# Side-chain edits in a minibinder against a HalOD1 domain

A binder at this site must cover exposed nonpolar side chains while accommodating the acidic and polar groups around them. The target is a HalOD1 output domain-containing protein from Haloarculaceae, and the binder is a 66-residue helical miniprotein. All structures and binding outcomes are computed, and none has been tested experimentally.

Target sequence: MASESSRTPGGASGLDRADPGDVIEDVAQVEDGRTLYIAHHDVEEDGLTVTLSLALAAAADSSPTEFLPRFQEYVDPDALDRMFRPQPNGDLRKGGPFQLSIEEYDVEIFNTGRIEIRE

Starting binder: MSKKYSKKQRKLIEAYEKRIEREYKEKYGKPIKAEILAKYPSYRKILKKYDPELGKYVEEYLKLVA

A model of the two together, with the target as the first chain:
Amino acid sequence: MASESSRTPGGASGLDRADPGDVIEDVAQVEDGRTLYIAHHDVEEDGLTVTLSLALAAAADSSPTEFLPRFQEYVDPDALDRMFRPQPNGDLRKGGPFQLSIEEYDVEIFNTGRIEIRE
Amino acid sequence: MSKKYSKKQRKLIEAYEKRIEREYKEKYGKPIKAEILAKYPSYRKILKKYDPELGKYVEEYLKLVA
Repeated sequence: MASESSRTPGGASGLDRADPGDVIEDVAQVEDGRTLYIAHHDVEEDGLTVTLSLALAAAADSSPTEFLPRFQEYVDPDALDRMFRPQPNGDLRKGGPFQLSIEEYDVEIFNTGRIEIRE
Repeated sequence: MSKKYSKKQRKLIEAYEKRIEREYKEKYGKPIKAEILAKYPSYRKILKKYDPELGKYVEEYLKLVA
């Protein structure tokens, strides 16, 4: 059984969706056989931790609530959220991408809000 | 703990902690402290959306310990 799915987000934040997997914009197989998940964090709506947690839970095929103990063992949620807040003038923060590993997932987070998760 | 609670307050706090931790373990199969679920605004937002009943207990617990 092999399935690929492409998900199109509804244009709202992840918290506005009934299905947490809707934060996943795309899923692809990369050259090394790993799966790439692409999500987008709206820097104006939710903390990055919310969007990243939803995306990781979807990649892990678990509920967002179930994933919470796993997430905080690798990264401080409050520190992560502060890292990507817009500047006082509303501009995006410079730099990137930010890279971290959570369990078997390699995560890259771009200042545009794009999140790439490789399993 | 730096904050002191009356005996009645401590019993209520403990009741909420036990309820939250039991329900979480039963539903998700993993332990977590009520304190952790209440500590992070992002966790409380996720609970409010995806497990609103548990999220409500966590919000009430936060009011008791704040």

At the start, binder helix 1 lies against target T65, E66 and P69. Helix 3 runs from target P77 past L68 toward V50 and L54. Each variant is compared with the incumbent, the best design so far, and all edits are in the binder.

## Y40D

Swapped into the incumbent, Y40D is predicted to impair binding severely. Y40, in the loop before helix 3, rests on target P77 and D78, whereas the variant has no reliable pose. Aspartate plausibly fails to cover the proline and brings negative charge toward an acidic patch.

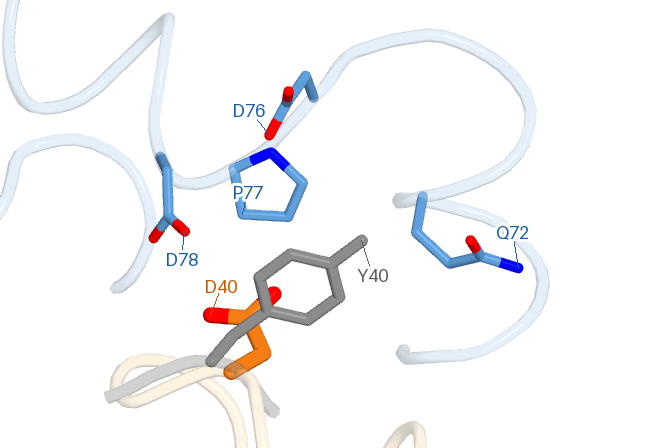
Y40D laid onto the earlier pose near target D76, P77 and D78, with the old side chain gray, the new one orange and target residues blue. In every panel, a dashed line is a polar contact in that particular model; the discussion ignores those that don't recur across predictions.

## Y24H, Y28L and P41D

Per the model, these edits probably lower affinity sharply. On helix 1, Y24 hydrogen-bonds to the backbone of target T65 and E66, and Y28 lies against both. P41, on helix 3, grazes target D78. No dependable pose emerges, and the loss cannot be assigned to one edit.

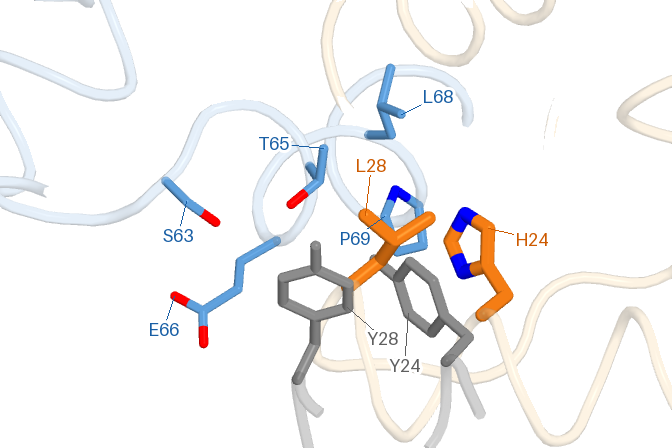
Y24H and Y28L beside target T65, E66 and P69.

## Y24K and Y40I

Carrying Y24K and Y40I, the design is predicted to be a much weaker binder. The rings covering target P69 and P77 both go, and the model cannot place the variant with confidence. Either loss could be responsible.

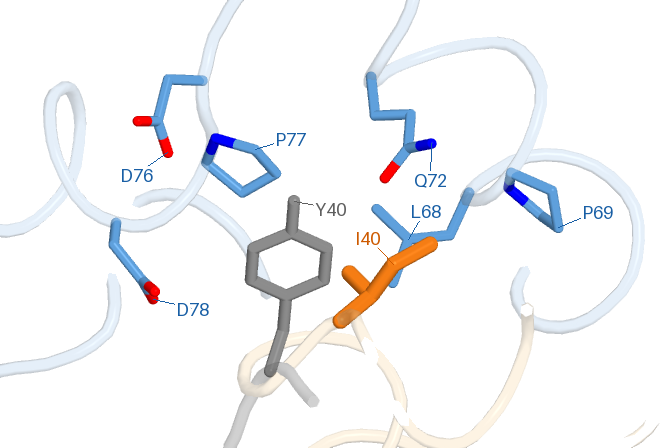
Y40I near target Q72, P77 and D78.

## Y43I

Predicted affinity after Y43I is reduced. Y43, on helix 3, contacts target L68, Q72 and P77 and hydrogen-bonds to the backbone of L68 and Q72. The variant's pose is uncertain, but short, branched isoleucine may fit this space poorly.

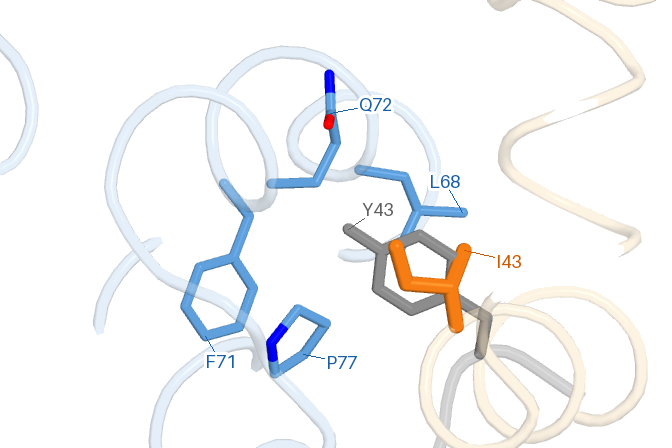
Y43I among target L68, F71, Q72 and P77.

## Y24R

In the Y24R variant, the modelled association is weaker than in the incumbent. Arginine keeps the hydrogen bond to the target T65 backbone and the contact with P69, but loses the E66 backbone bond and the packing against T65. New contacts elsewhere, including binder S42 to target D81, apparently do not compensate.

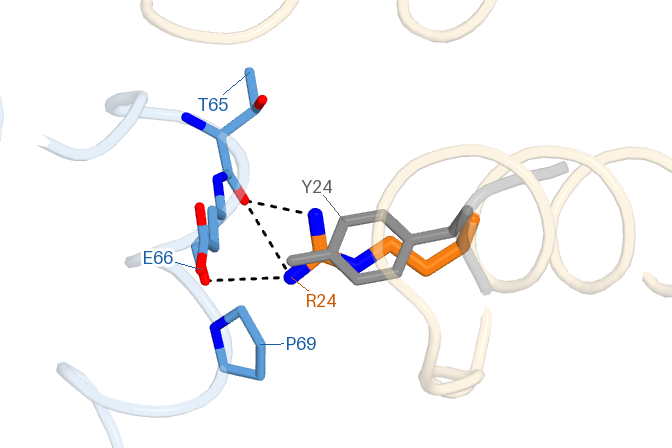
Y24R beside target T65, E66 and P69.

## I46R, K49E and Y50I

Introduced together on helix 3, these edits greatly impair predicted binding. Binder I46 sits against target V50, P64 and L68, while K49 and Y50 hydrogen-bond to the backbone of the target's N-terminal loop. The variant has no trustworthy pose. Arginine on a nonpolar patch is a possible, unisolated cause.

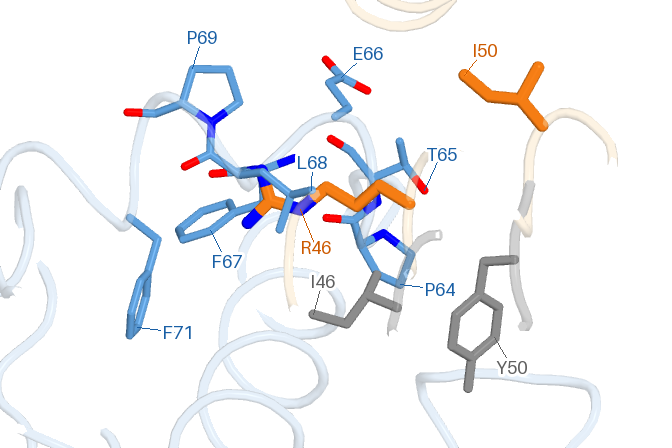
I46R and Y50I laid onto the earlier pose near target P64, T65 and L68.

## I46W

According to the model, I46W probably lowers affinity steeply. No convincing complex forms, suggesting that the indole is too bulky for the space isoleucine occupies among target V50, P64 and L68.

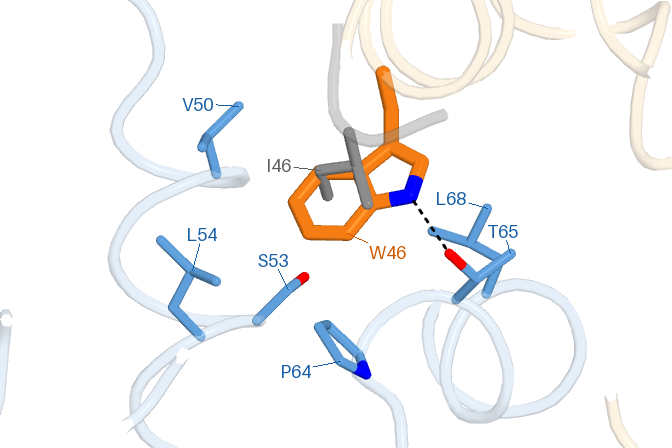
I46W among target V50, S53, P64 and L68.

## K25E and Y50V

With K25E and Y50V, the design is predicted to be a stronger binder, and it becomes the incumbent. Position 25, on helix 1, has no lasting target contact in either form. Valine at binder position 50 keeps target P64 but gives up P20, L54 and the G14 backbone bond. Meanwhile, binder Y40 gains a hydrogen bond to target Q72. The smaller residue may let helix 3 settle differently, although neither edit is tested alone.

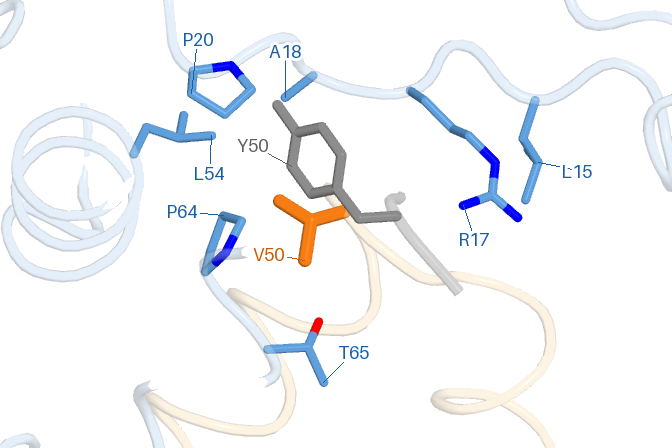
Y50V near target P20, L54 and P64.

## I46V and E53D

Computed affinity after I46V and E53D is reduced. Binder I46 now touches target T49, V50, S53 and L68, of which valine retains only V50 and L68. Binder position 53, on helix 4, makes no stable contact before or after, so underfilling at position 46 is the likelier explanation.

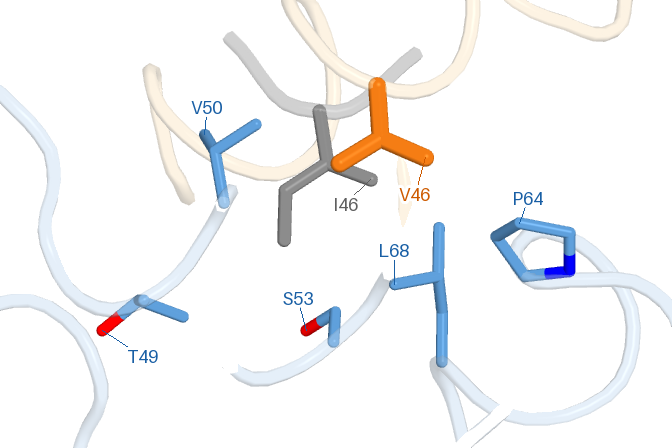
I46V near target T49, V50, S53 and L68.

## Y24K and Y43Q

In the variant with Y24K and Y43Q, predicted binding is far weaker than in the incumbent. Flexible polar chains replace the rings against target T65 and against L68, F71 and P77. No reliable pose remains to separate their effects.

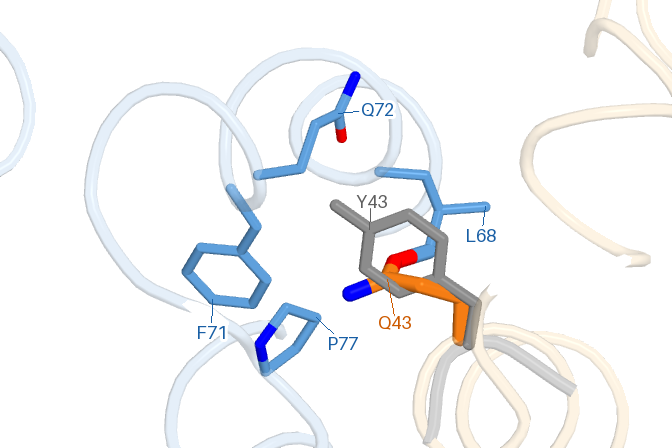
Y43Q among target L68, F71, Q72 and P77.

## Y43M

Swapped into the incumbent, Y43M boosts predicted binding and is carried forward. Methionine keeps target L68 and P77 while giving up F71 and the tyrosine's backbone hydrogen bonds, which therefore appear dispensable. Binder Y24 also gains contacts with target L68 and P69. An unbranched nonpolar chain may adapt here where isoleucine cannot.

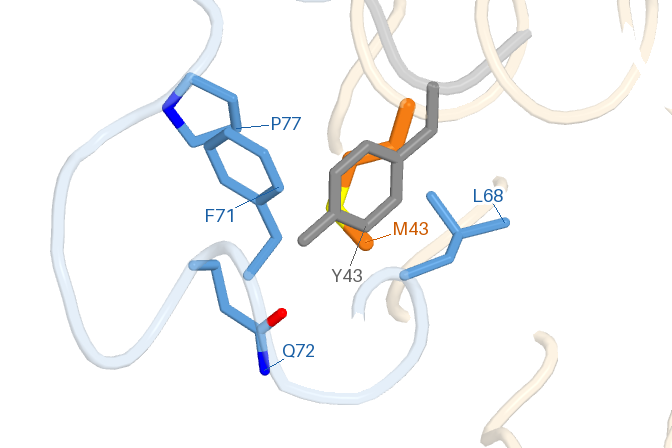
Y43M among target L68, F71, Q72 and P77.

## K39N and M43F

Per the model, K39N with M43F probably lowers affinity drastically. K39, on helix 2, only brushes target D78, and M43 lies against target L68 and P77. The variant cannot be placed confidently, and these contacts do not explain so large a loss.

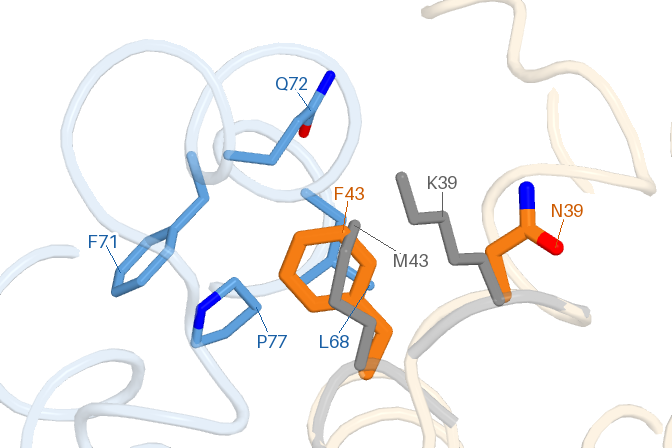
K39N and M43F, with target L68, F71, Q72 and P77.

## P41E, M43F and Y57D

Carrying P41E, M43F and Y57D, the design is expected to bind more strongly, and it becomes the incumbent. F43 extends methionine's contacts to target F71 and Q72. E41 forms a backbone hydrogen bond to target D78, plausibly using the amide hydrogen that proline lacks. Position 57, on helix 4, stays without steady target contact. Credit cannot be divided, but the preceding loss evidently depends on K39N or on context, rather than on phenylalanine alone.

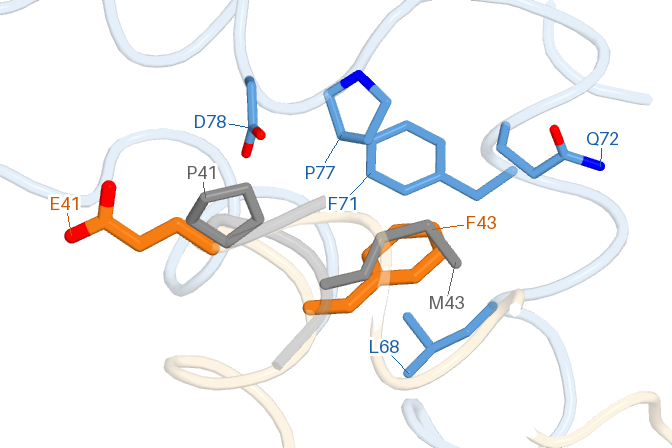
P41E and M43F near target L68, F71, Q72, P77 and D78.

## F43R

Predicted affinity after F43R is greatly reduced. The ring contacts target L68, F71, Q72 and P77, whereas arginine yields no credible pose. Burying a charge in this largely nonpolar recess is probably costly.

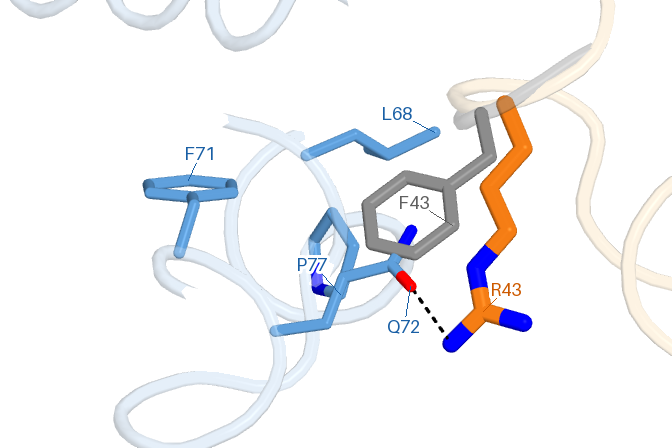
F43R among target L68, F71, Q72 and P77.

## I36R, L37F and K39M

With these helix 2 edits, modelled binding is much weaker than in the incumbent. I36 skims target P69 and Q72, while R36 forms a salt bridge with target E73. Position 37 still touches target L68, and position 39 still grazes D78. However, binder Y40 loses its bond to target Q72, and F43 loses target F71. The new ion pair apparently cannot offset a disturbed central fit.

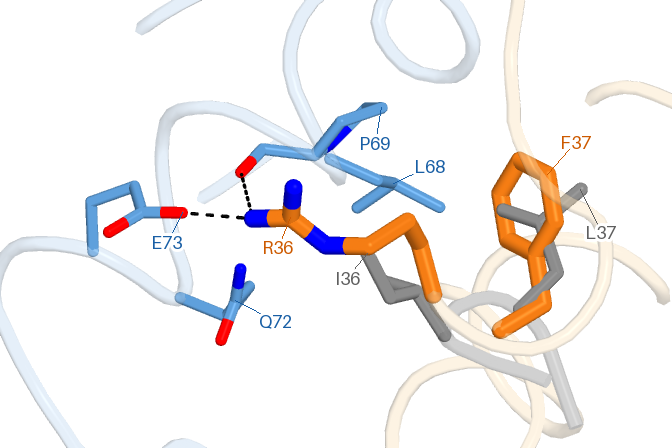
I36R and L37F near target L68, P69, Q72 and E73.

## I36L, K39I and L47Y

Placed in the incumbent, these edits severely impair predicted binding and leave no dependable pose. I36 and K39 are marginal contacts, whereas L47, on helix 3, lies against target T65 and L68. Crowding by tyrosine is a candidate cause that this variant cannot isolate.

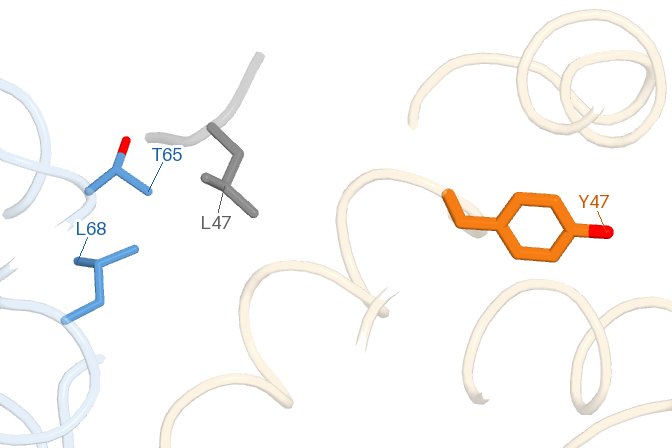
L47Y laid onto the earlier pose beside target T65 and L68.

## Y40R, I46M and K49Y

In the model, these edits probably lower affinity substantially. R40 preserves the hydrogen bond to target Q72 and adds salt bridges to D76 and D78. M46 trades target T49 for P64. Y49 gains packing on target A18 and L54 but loses the backbone bond to A18. Elsewhere, binder Y24 loses target E66 and F43 loses target F71, which may outweigh the added charge pairs.

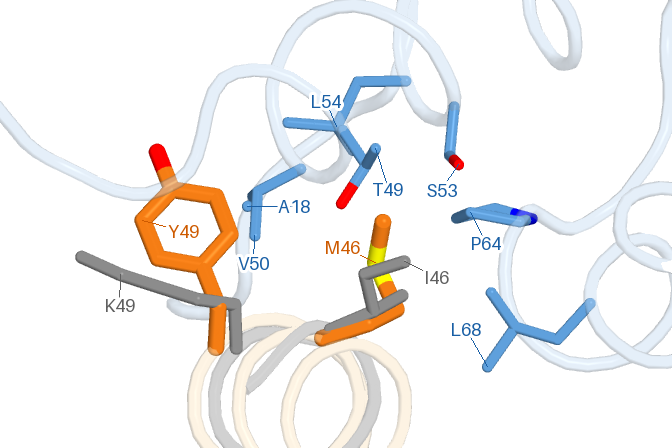
I46M and K49Y near target A18, V50, L54, P64 and L68.

## L47Y

Carrying L47Y alone, the design is predicted to be a far weaker binder. Tyrosine touches target T65 and L68 as leucine does, but binder Y24 loses packing against target T65 and E66, and F43 loses target F71. The larger ring seems to displace its neighbors, which could also explain the earlier variant containing it.

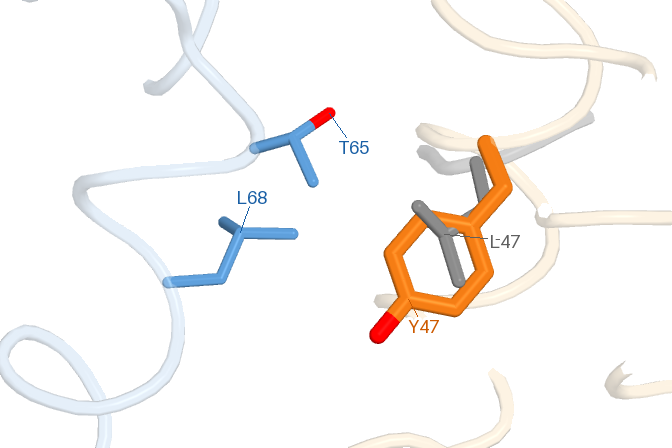
L47Y beside target T65 and L68.

## What the predictions favor at this site

The best design overall carries K25E, P41E, Y43F, Y50V and Y57D. Its modelled interface is confident, and its predicted binding is far better than that of the start.

Final binder: MSKKYSKKQRKLIEAYEKRIEREYEEKYGKPIKAEILAKYESFRKILKKVDPELGKDVEEYLKLVA

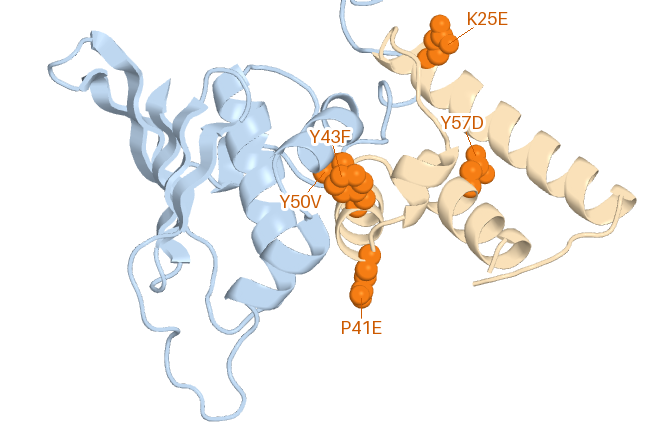
The final complex, with the target pale blue, the binder pale orange and side chains that differ from the start as orange spheres.

The predictions favor a closely fitted nonpolar center around target L68. Binder position 43 suits methionine or, in the final context, phenylalanine, rather than isoleucine or arginine. Isoleucine is preferred at position 46 and leucine at 47, where tryptophan and tyrosine, respectively, appear too large.

On the flanks, the model favors tyrosines: binder Y24, alongside Y28, at target T65 and E66, and binder Y40 across target Q72, P77 and D78. Valine at binder position 50 and a backbone donor at 41 accompany predicted gains, though only in combination with other edits. The changes to avoid are extra bulk at 46 and 47, charge in the nonpolar center, and salt bridges gained at the expense of central packing.